The target is a lipoprotein with this sequence: MGKSNHYIYSIIFLILLVLTGCGKKYTITPDLLPTAHVNQEYRQLIQISGGQVVDKNAELTTDIPEDLGITVKPENDLSRYNIIEIKGKPKYEGTYSISIYADFFGGGNNEIKKTYTLKVEK

The starting nanobody, numbered sequentially rather than by an antibody scheme, is: QLQLVESGGGLVQAGGSLRLSCTASGSAKAMGWFRQGPGKEREFVAYIFWSNGSTYYADSVKGRFTISRDNAKNTLYLQMNSLKSEDTAVYYCAAVRLGGFNFSVWGKGTRVTVSS

Modelled complex:
């Protein structure tokens, strides 16, 4: 009854999501970083999807001061530059940038170049 | 022991141009320029990623400032055109160490004064 219609609509919805994504092979999420707050623990993952980043070409830099209490680095040795972790407890207010460049194995001229703003408020 | 030495600062009239230089004593992952105006927080200006020359600019300087490098001399440049009074600041060269992600090495700075 309604169960078979649910599965059909779910399958159609999943197919539509795949089809709408075909023109964007490589993606980076989130679009914007959530605001951080002084003395509150912060953790955000930046995820690059659609392919394996060529680690030797990857660029990750930030103007976050060392004493702020926030670190930015690849999450672990397995995901390398496909997952970047922003983590820590910031000690003071400020506005900072995190810049990422990635290209991909088998990706031709496709690349991701993104600069995030991290805002730290009271 | 990476060390950065800036030069090229000075007094210049509004609308004028100035070129800053920064010589590094060793290898860096990225090098860039920050500035601190009177009574203001230090702010990002521009940087270049050393391996491939990719450049990044603050919105306030796009189209007016150009960052470049000379790999053979281990030297970073900032060409500043169409200077405005709000560009008055101490300009600091900064670097990201190999294996690092933060700008953690800093020069002593060079003063730029833009008079109107």
């Amino acid at each position: 009854m309604g169960k078979s219609n649910h599965y059909i609509y779910s399958i159609i919805f999943l197919i539509l999501l795949v089809l709408t994504g075909c023109g964007k092979k490589y993606t980076i999420t989130p679009d914007l970083l959530p605001t951080a707050h002084v003395n509150q623990e912060y953790r955000q993952l930046i995820q690059i999807s659609g392919g394996q980043v060529v680690d030797k070409n990857a660029e990750l830099t930030t103007d976050i001061p060392e004493d702020l209490g926030i670190t930015v680095k690849p999450e672990n040795d397995l995901s390398r530059y496909n997952i970047i972790e922003i983590k820590g407890k910031p000690k003071y207010e400020g506005t900072y940038s995190i810049s990422i460049y990635a290209d991909f194995f088998g990706g031709g001229n496709n690349e991701i170049k993104k600069t995030y703003t991290l805002k730290v408020e009271k | 022991q990476l060390q950065l030495v800036e030069s090229g600062g000075g007094l210049v009239q509004a609308g004028g141009s100035l070129r800053l230089s920064c010589t590094a004593s060793g290898s860096a992952k990225a090098m860039g320029w920050f500035r601190q105006g009177p009574g203001k927080e230090r702010e990002f200006v521009a940087y270049i990623f050393w391996s491939n020359g990719s450049t990044y600019y603050a919105d306030s300087v796009k189209g007016r400032f150009t960052i470049s490098r000379d790999n053979a001399k281990n030297t970073l440049y900032l060409q500043m055109n169409s200077l405005k009074s709000e560009d008055t600041a101490v300009y600091y060269c900064a670097a990201v160490r190999l294996g690092g992600f933060n700008f953690s090495v800093w020069g002593k700075g060079t003063r730029v004064t833009v008079s109107s």

All structures and effects on binding described here are computed predictions, not measurements.

The first mutant combines Y56->V and F101->L. Binder Y56 hydrogen-bonds to target E59 and rests against K113, while binder F101 lies against target L60, K73, P74 and Y81 and pairs its backbone with that of T62. The combination is computed to be unfavorable, so the starting design remains the current lead. No reliable complex emerges, and the two effects cannot be separated.

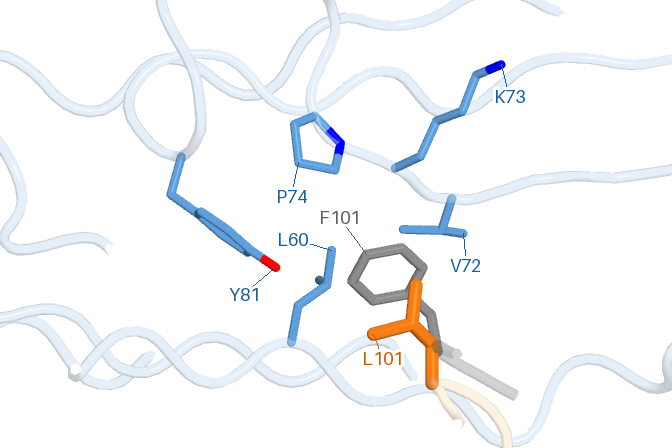
F101->L is shown with the old side chain in gray, the new one in orange, and target L60, V72, K73, P74 and Y81 in blue. In every panel, a dashed line is a polar contact in that particular model; a bond that most other predictions lack is treated as absent in the text.

F101->N alone puts a small amide in place of the ring that covers target L60 and P74. This is predicted to diminish binding. The nanobody cannot be placed with confidence, plausibly because a polar side chain suits this largely nonpolar patch poorly.

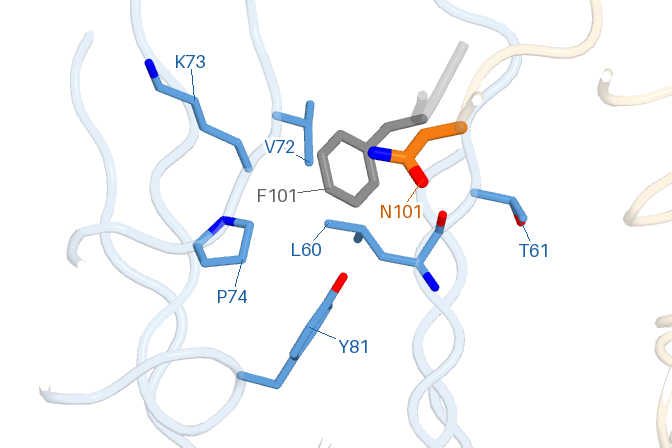
F101->N appears beside target L60, K73, P74 and Y81.

Y47->E replaces a tyrosine that hydrogen-bonds to target T61 and leans on both T61 and S99. The mutant is expected to be a much stronger binder and becomes the current lead. E47 hydrogen-bonds to both residues, suggesting that a carboxylate matches these neighboring strand hydroxyls better than a bulky ring does. The surroundings also shift: binder S51 takes over from N52, S54 and Y56 in bonding to target E59, binder Y56 bonds to the backbone of target I100, and binder V96 meets target T61.

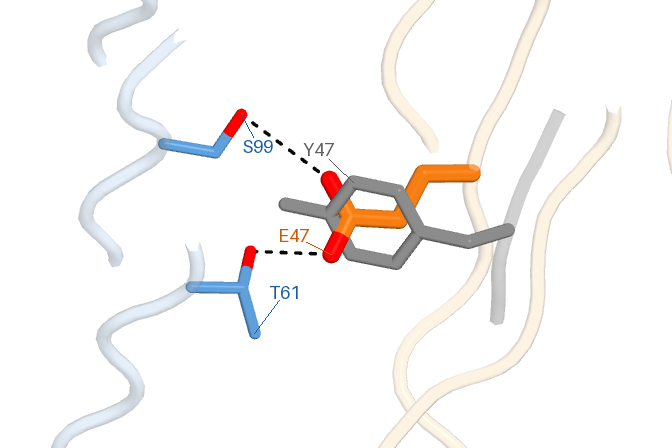
Y47->E is drawn with target T61 and S99.

The next mutant pairs F101->L with S104->N. In the current lead, F101 contacts target L60, K73 and P74, and binder S104 only grazes target E66. The pair is far inferior by the score. With no dependable model of the complex, contacts cannot show which substitution is responsible.

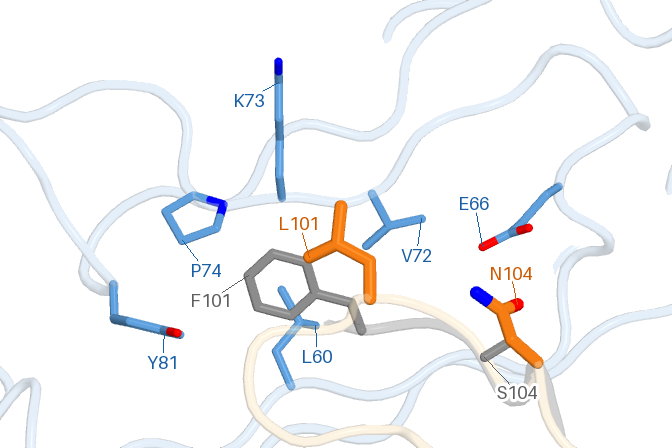
F101->L and S104->N are overlaid on the earlier pose, near target L60, E66, K73 and P74.

N102->V removes an asparagine that sits against target T62 and E66 and hydrogen-bonds to the backbone of I64. The substitution is computed to be unfavorable. Valine merely brushes target T62 and I64, and its side chain cannot form a hydrogen bond. That loss probably outweighs new contacts from binder E41 to target G94 and T95.

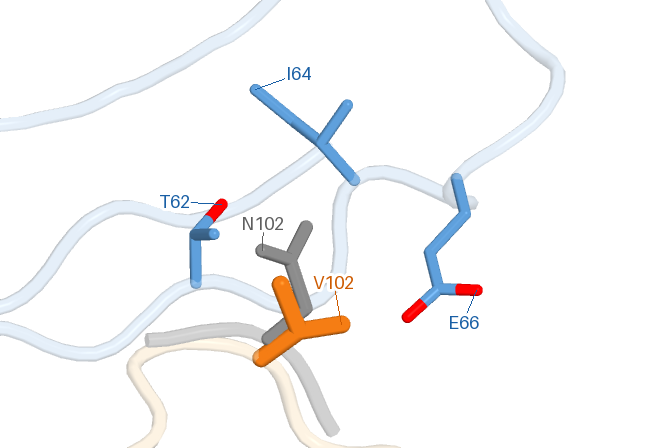
N102->V is shown among target T62, I64 and E66.

K29->L and S104->T alter a lysine bonded to the backbone of target L60 and a serine at the edge of target E66. Together they are predicted to diminish binding sharply, and the binding mode becomes uncertain. Leucine cannot donate the lysine's hydrogen bond, although the threonine may also contribute.

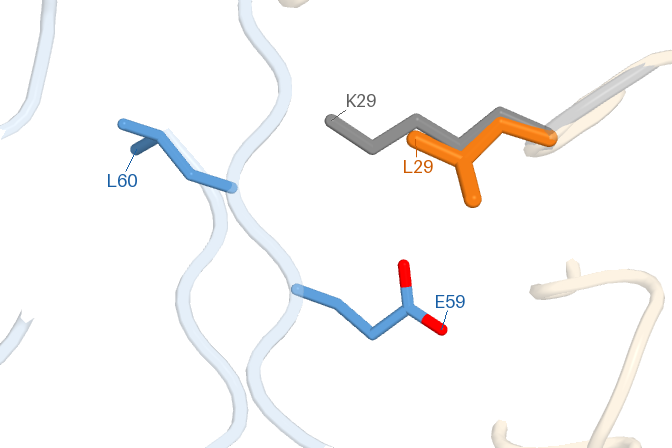
K29->L is overlaid on the earlier pose beside target E59 and L60.

N52->R and S104->Y enlarge two lightly engaged residues, the first near target N57, E59 and Y101, the second near target E66. A much weaker binder is expected. No trustworthy arrangement is found, so crowding by the larger side chains is only a guess.

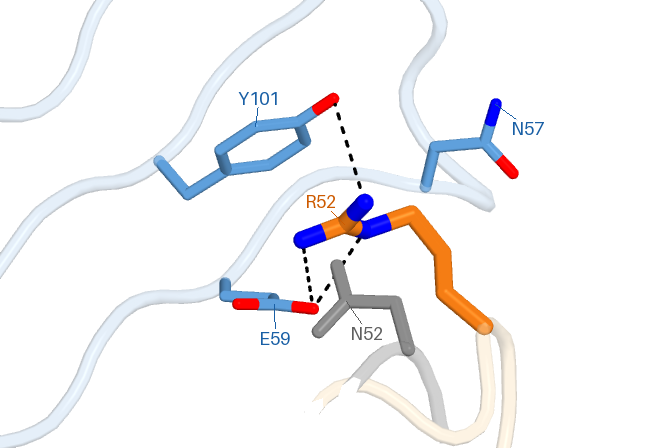
N52->R appears with target N57, E59 and Y101.

S54->R comes together with F101->A. The serine skims target Y101 and K113, and the phenylalanine covers target L60, K73 and P74. This mutant is predicted to boost binding, and both substitutions pass into the current lead. R54 lies along target E59 and Y101, forming a salt bridge with the first and a hydrogen bond with the second. Binder A101 keeps only the backbone pairing with target T62. Elsewhere, binder E41 and N52 gain hydrogen bonds while K29, E47 and S51 give some up. The new charge pair plausibly compensates for the missing ring, but neither substitution is tested alone.

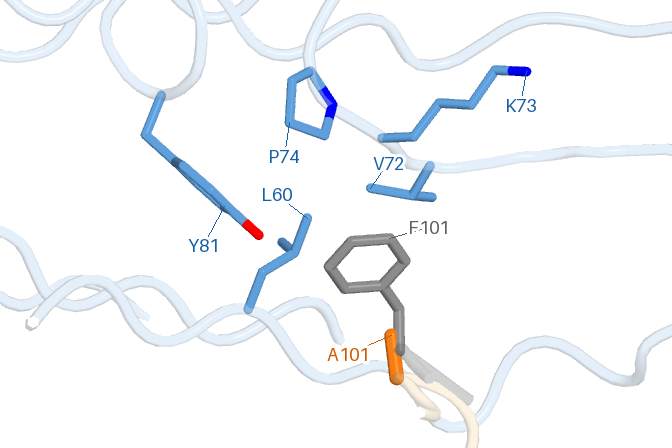
F101->A is drawn against target L60, K73 and P74.

N52->V and N102->R replace two hydrogen-bonding asparagines, whose partners are target E59 and the backbone of target I64, respectively. The result is inferior by the score. R102 keeps the backbone bond and adds one to target P65, but binder V52 hardly reaches target E59. Losing a polar partner for that glutamate may be the cost.

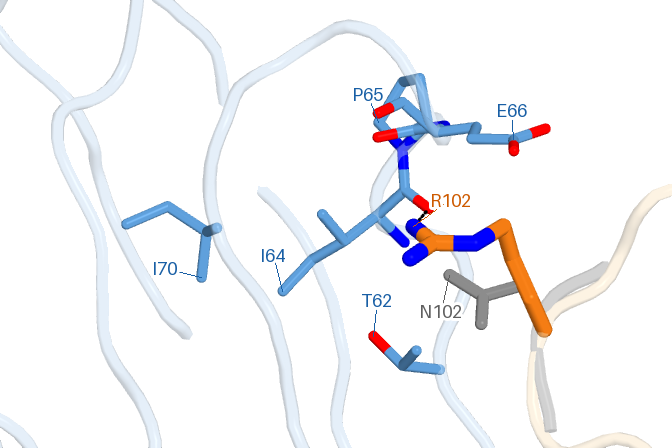
N102->R is shown near target I64, P65 and E66.

R54->S and A101->Y remove the arginine that engages target E59 and Y101 and add a ring where alanine makes only a backbone bond. The exchange is computed to be unfavorable. The new tyrosine recovers contact with target L60, K73 and P74, but the salt bridge disappears, as does the bond from binder N52 to target E59. An aromatic ring apparently does not make up for these losses.

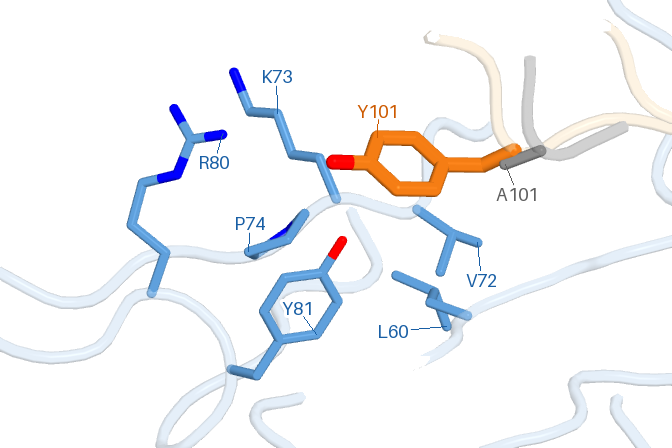
Binder A101->Y appears beside target L60, K73, P74 and Y81.

R54->Q and Y56->R change both the salt-bridging arginine and a tyrosine that bonds to target E59 and touches S99 and K113. This mutant is expected to be a far weaker binder. Q54 bonds to target K113, and binder R56 to target S99, but neither engages target E59. Positive charge therefore seems useful here only where it can reach that glutamate.

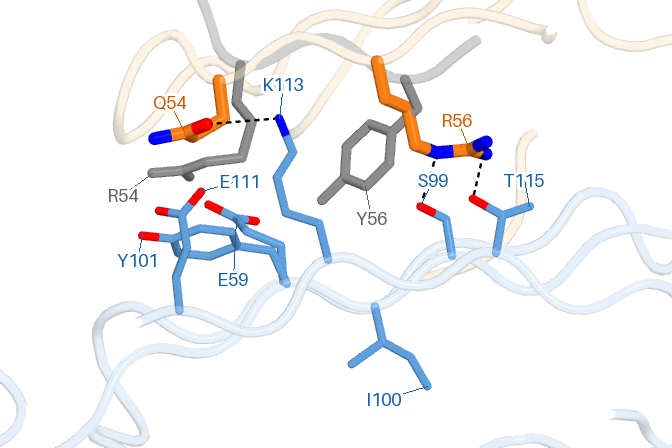
Y56->R and R54->Q are drawn with target E59, S99, Y101, K113 and T115.

N52->Y and N102->H put rings in place of the asparagines bonded to target E59 and I64. Binding is predicted to diminish greatly. H102 preserves the backbone bond, whereas Y52 makes only glancing contact with target N57 and E59. Suspicion again falls on binder position 52, though the paired change leaves this unproven.

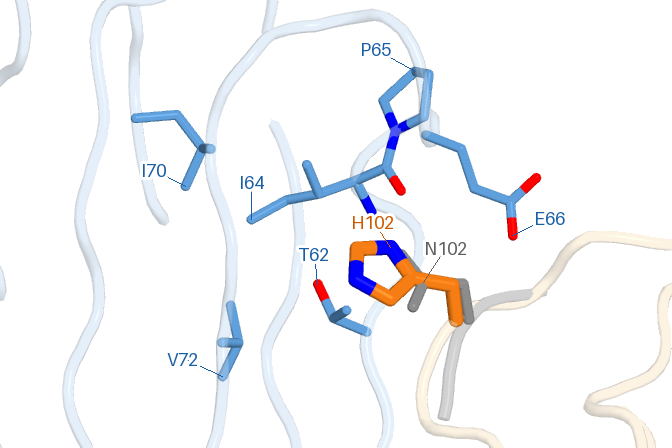
N102->H is shown among target T62, I64 and E66.

E47->Y restores the original tyrosine in place of a glutamate that now contacts and hydrogen-bonds to target T61. The reversion is computed to be strongly unfavorable. Tyrosine still bonds to T61 and touches target S99, but binder R54, Y56 and V96 each lose some packing. The ring probably keeps its neighbors from settling against the target.

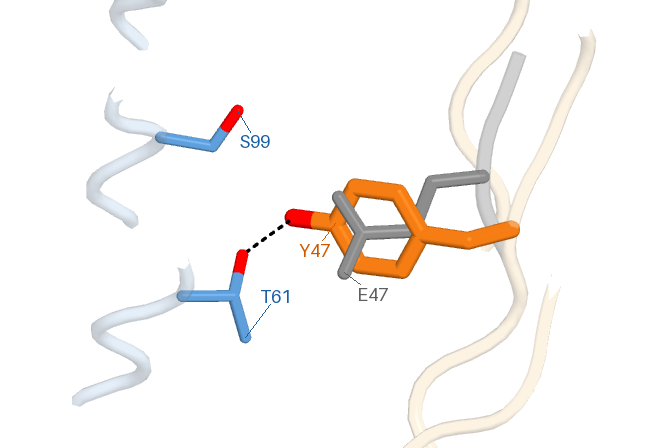
E47->Y appears with target T61 and S99.

A101->L and F103->S change two residues whose backbones pair with target T62; the phenylalanine also rests on target D63. By the score, the mutant is far inferior to the current lead. Its position on the target is unresolved, and this mutant alone cannot assign the loss to either substitution.

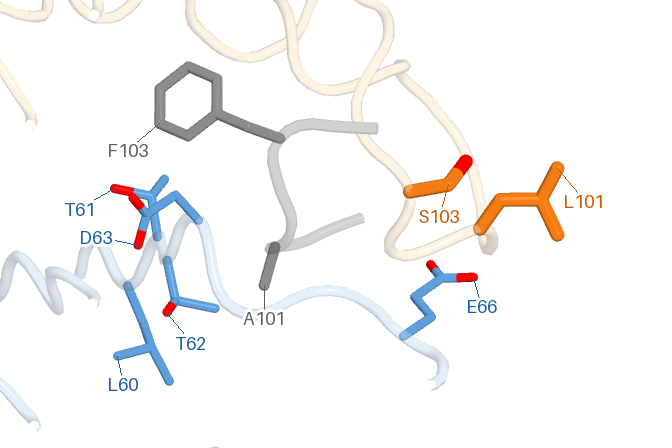
A101->L and F103->S are overlaid on the earlier pose near target L60, T62 and D63.

K29->M and R54->F make two basic residues nonpolar. The lysine now scarcely meets target L60, while the arginine holds target E59 and Y101. A much weaker binder is expected, and no convincing complex is obtained. Removal of the salt bridge is a likely cause, consistent with the other mutants that replace R54.

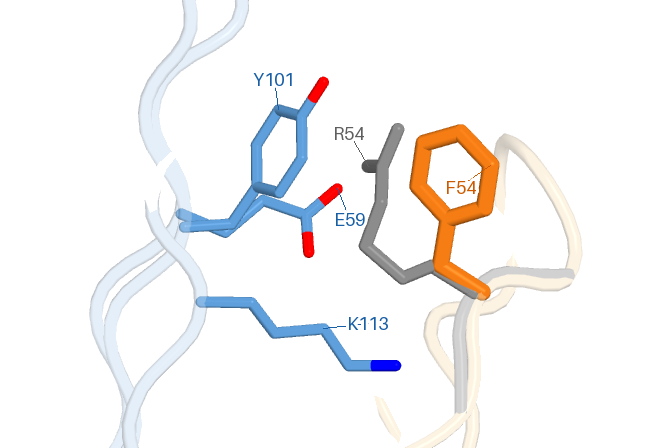
R54->F is overlaid on the earlier pose beside target E59, Y101 and K113.

A101->L now comes alone, extending a residue whose only contact is its backbone bond to target T62. It is predicted to boost binding and joins the current lead. Leucine keeps that bond and reaches target L60, probably burying more nonpolar surface. Binder E47 also regains its bond to target S99, and binder R54 meets target K113. Leucine is thus acceptable here, which suggests that earlier mutants carrying it suffer from their accompanying substitutions or different background.

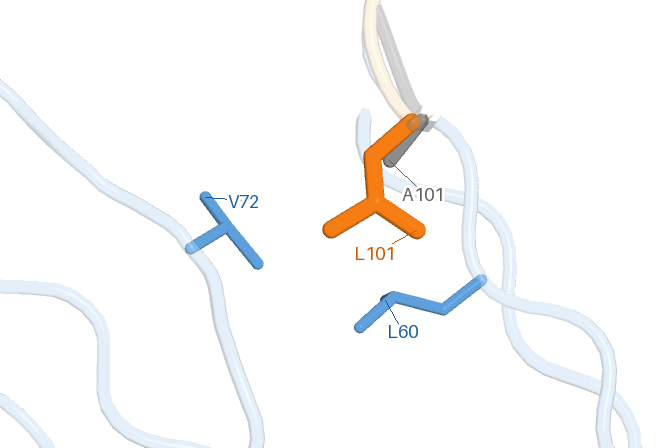
A101->L is drawn with target L60 and V72.

F49->R and L101->I replace a ring lying over target E59 and T61 and the leucine touching target L60. The pair is computed to be favorable and is carried forward. R49 adds a salt bridge to target E59, while binder I101 contacts target L60 and V72 and retains the backbone pairing. Binder F44 gains contact with target T115, although binder E47 loses its bond to target S99. Better charge matching, closer nonpolar fit or both could explain the gain.

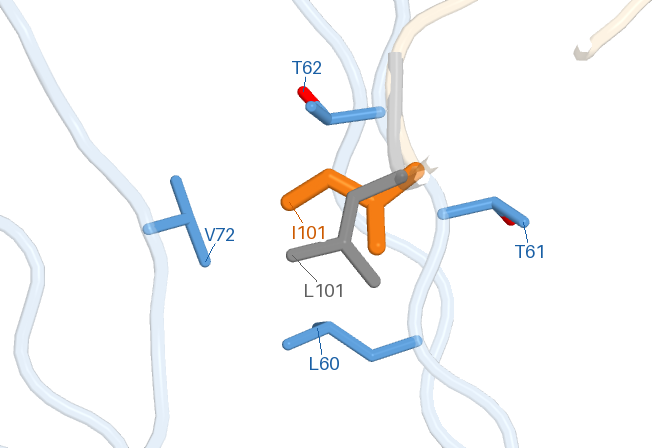
L101->I is shown beside target L60, T62 and V72.

F103->S, by itself, removes the ring resting on target D63 from a residue whose backbone pairs with target T62. It is predicted to diminish binding severely, leaving no well-defined complex. Serine could make the same backbone bond in principle, so the ring probably holds this stretch of the binder in place. This substitution could also account for the earlier loss when it accompanies A101->L.

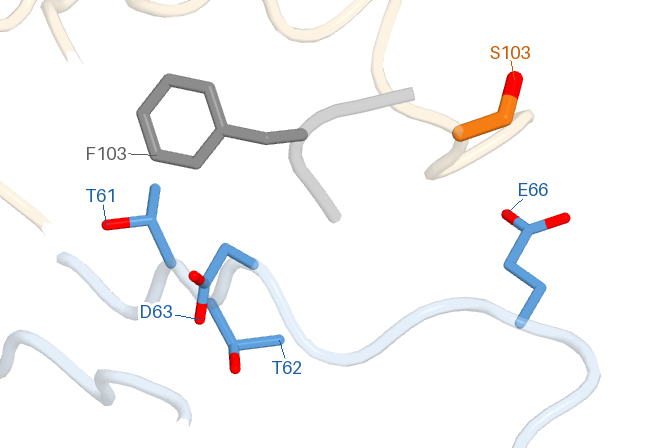
F103->S is overlaid on the earlier pose near target T61, T62, D63 and E66.

The best design overall carries Y47->E, F49->R, S54->R and F101->I. It has a confidently modelled interface and is expected to be a much stronger binder than the starting nanobody.

Its sequence is: QLQLVESGGGLVQAGGSLRLSCTASGSAKAMGWFRQGPGKEREFVAEIRWSNGRTYYADSVKGRFTISRDNAKNTLYLQMNSLKSEDTAVYYCAAVRLGGINFSVWGKGTRVTVSS

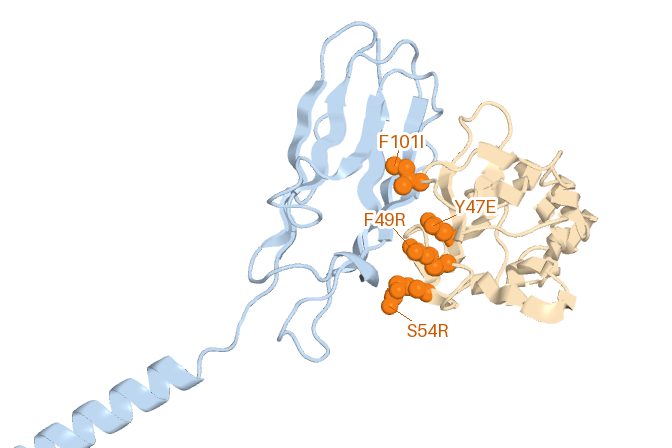
The final complex shows the target in pale blue and the binder in pale orange, with side chains that differ from the start as orange spheres.

For this target, the predictions favor a binder that pairs its backbone with target T62 through positions 101 and 103. Binder position 101 suits a branched nonpolar side chain that reaches target L60, position 102 an asparagine bonded to the backbone of target I64, and position 103 a phenylalanine over target D63. Glutamate is clearly preferred to tyrosine at binder position 47, facing target T61 and S99. Around target E59, the favored arrangement is a cluster of positive charges and hydrogen-bond donors, namely binder R49, R54, N52 and Y56, although the evidence for these comes from paired substitutions.

The predictions disfavor tyrosine at binder position 47, asparagine at 101, valine at 102 and serine at 103, as well as combinations that take polar partners away from target E59.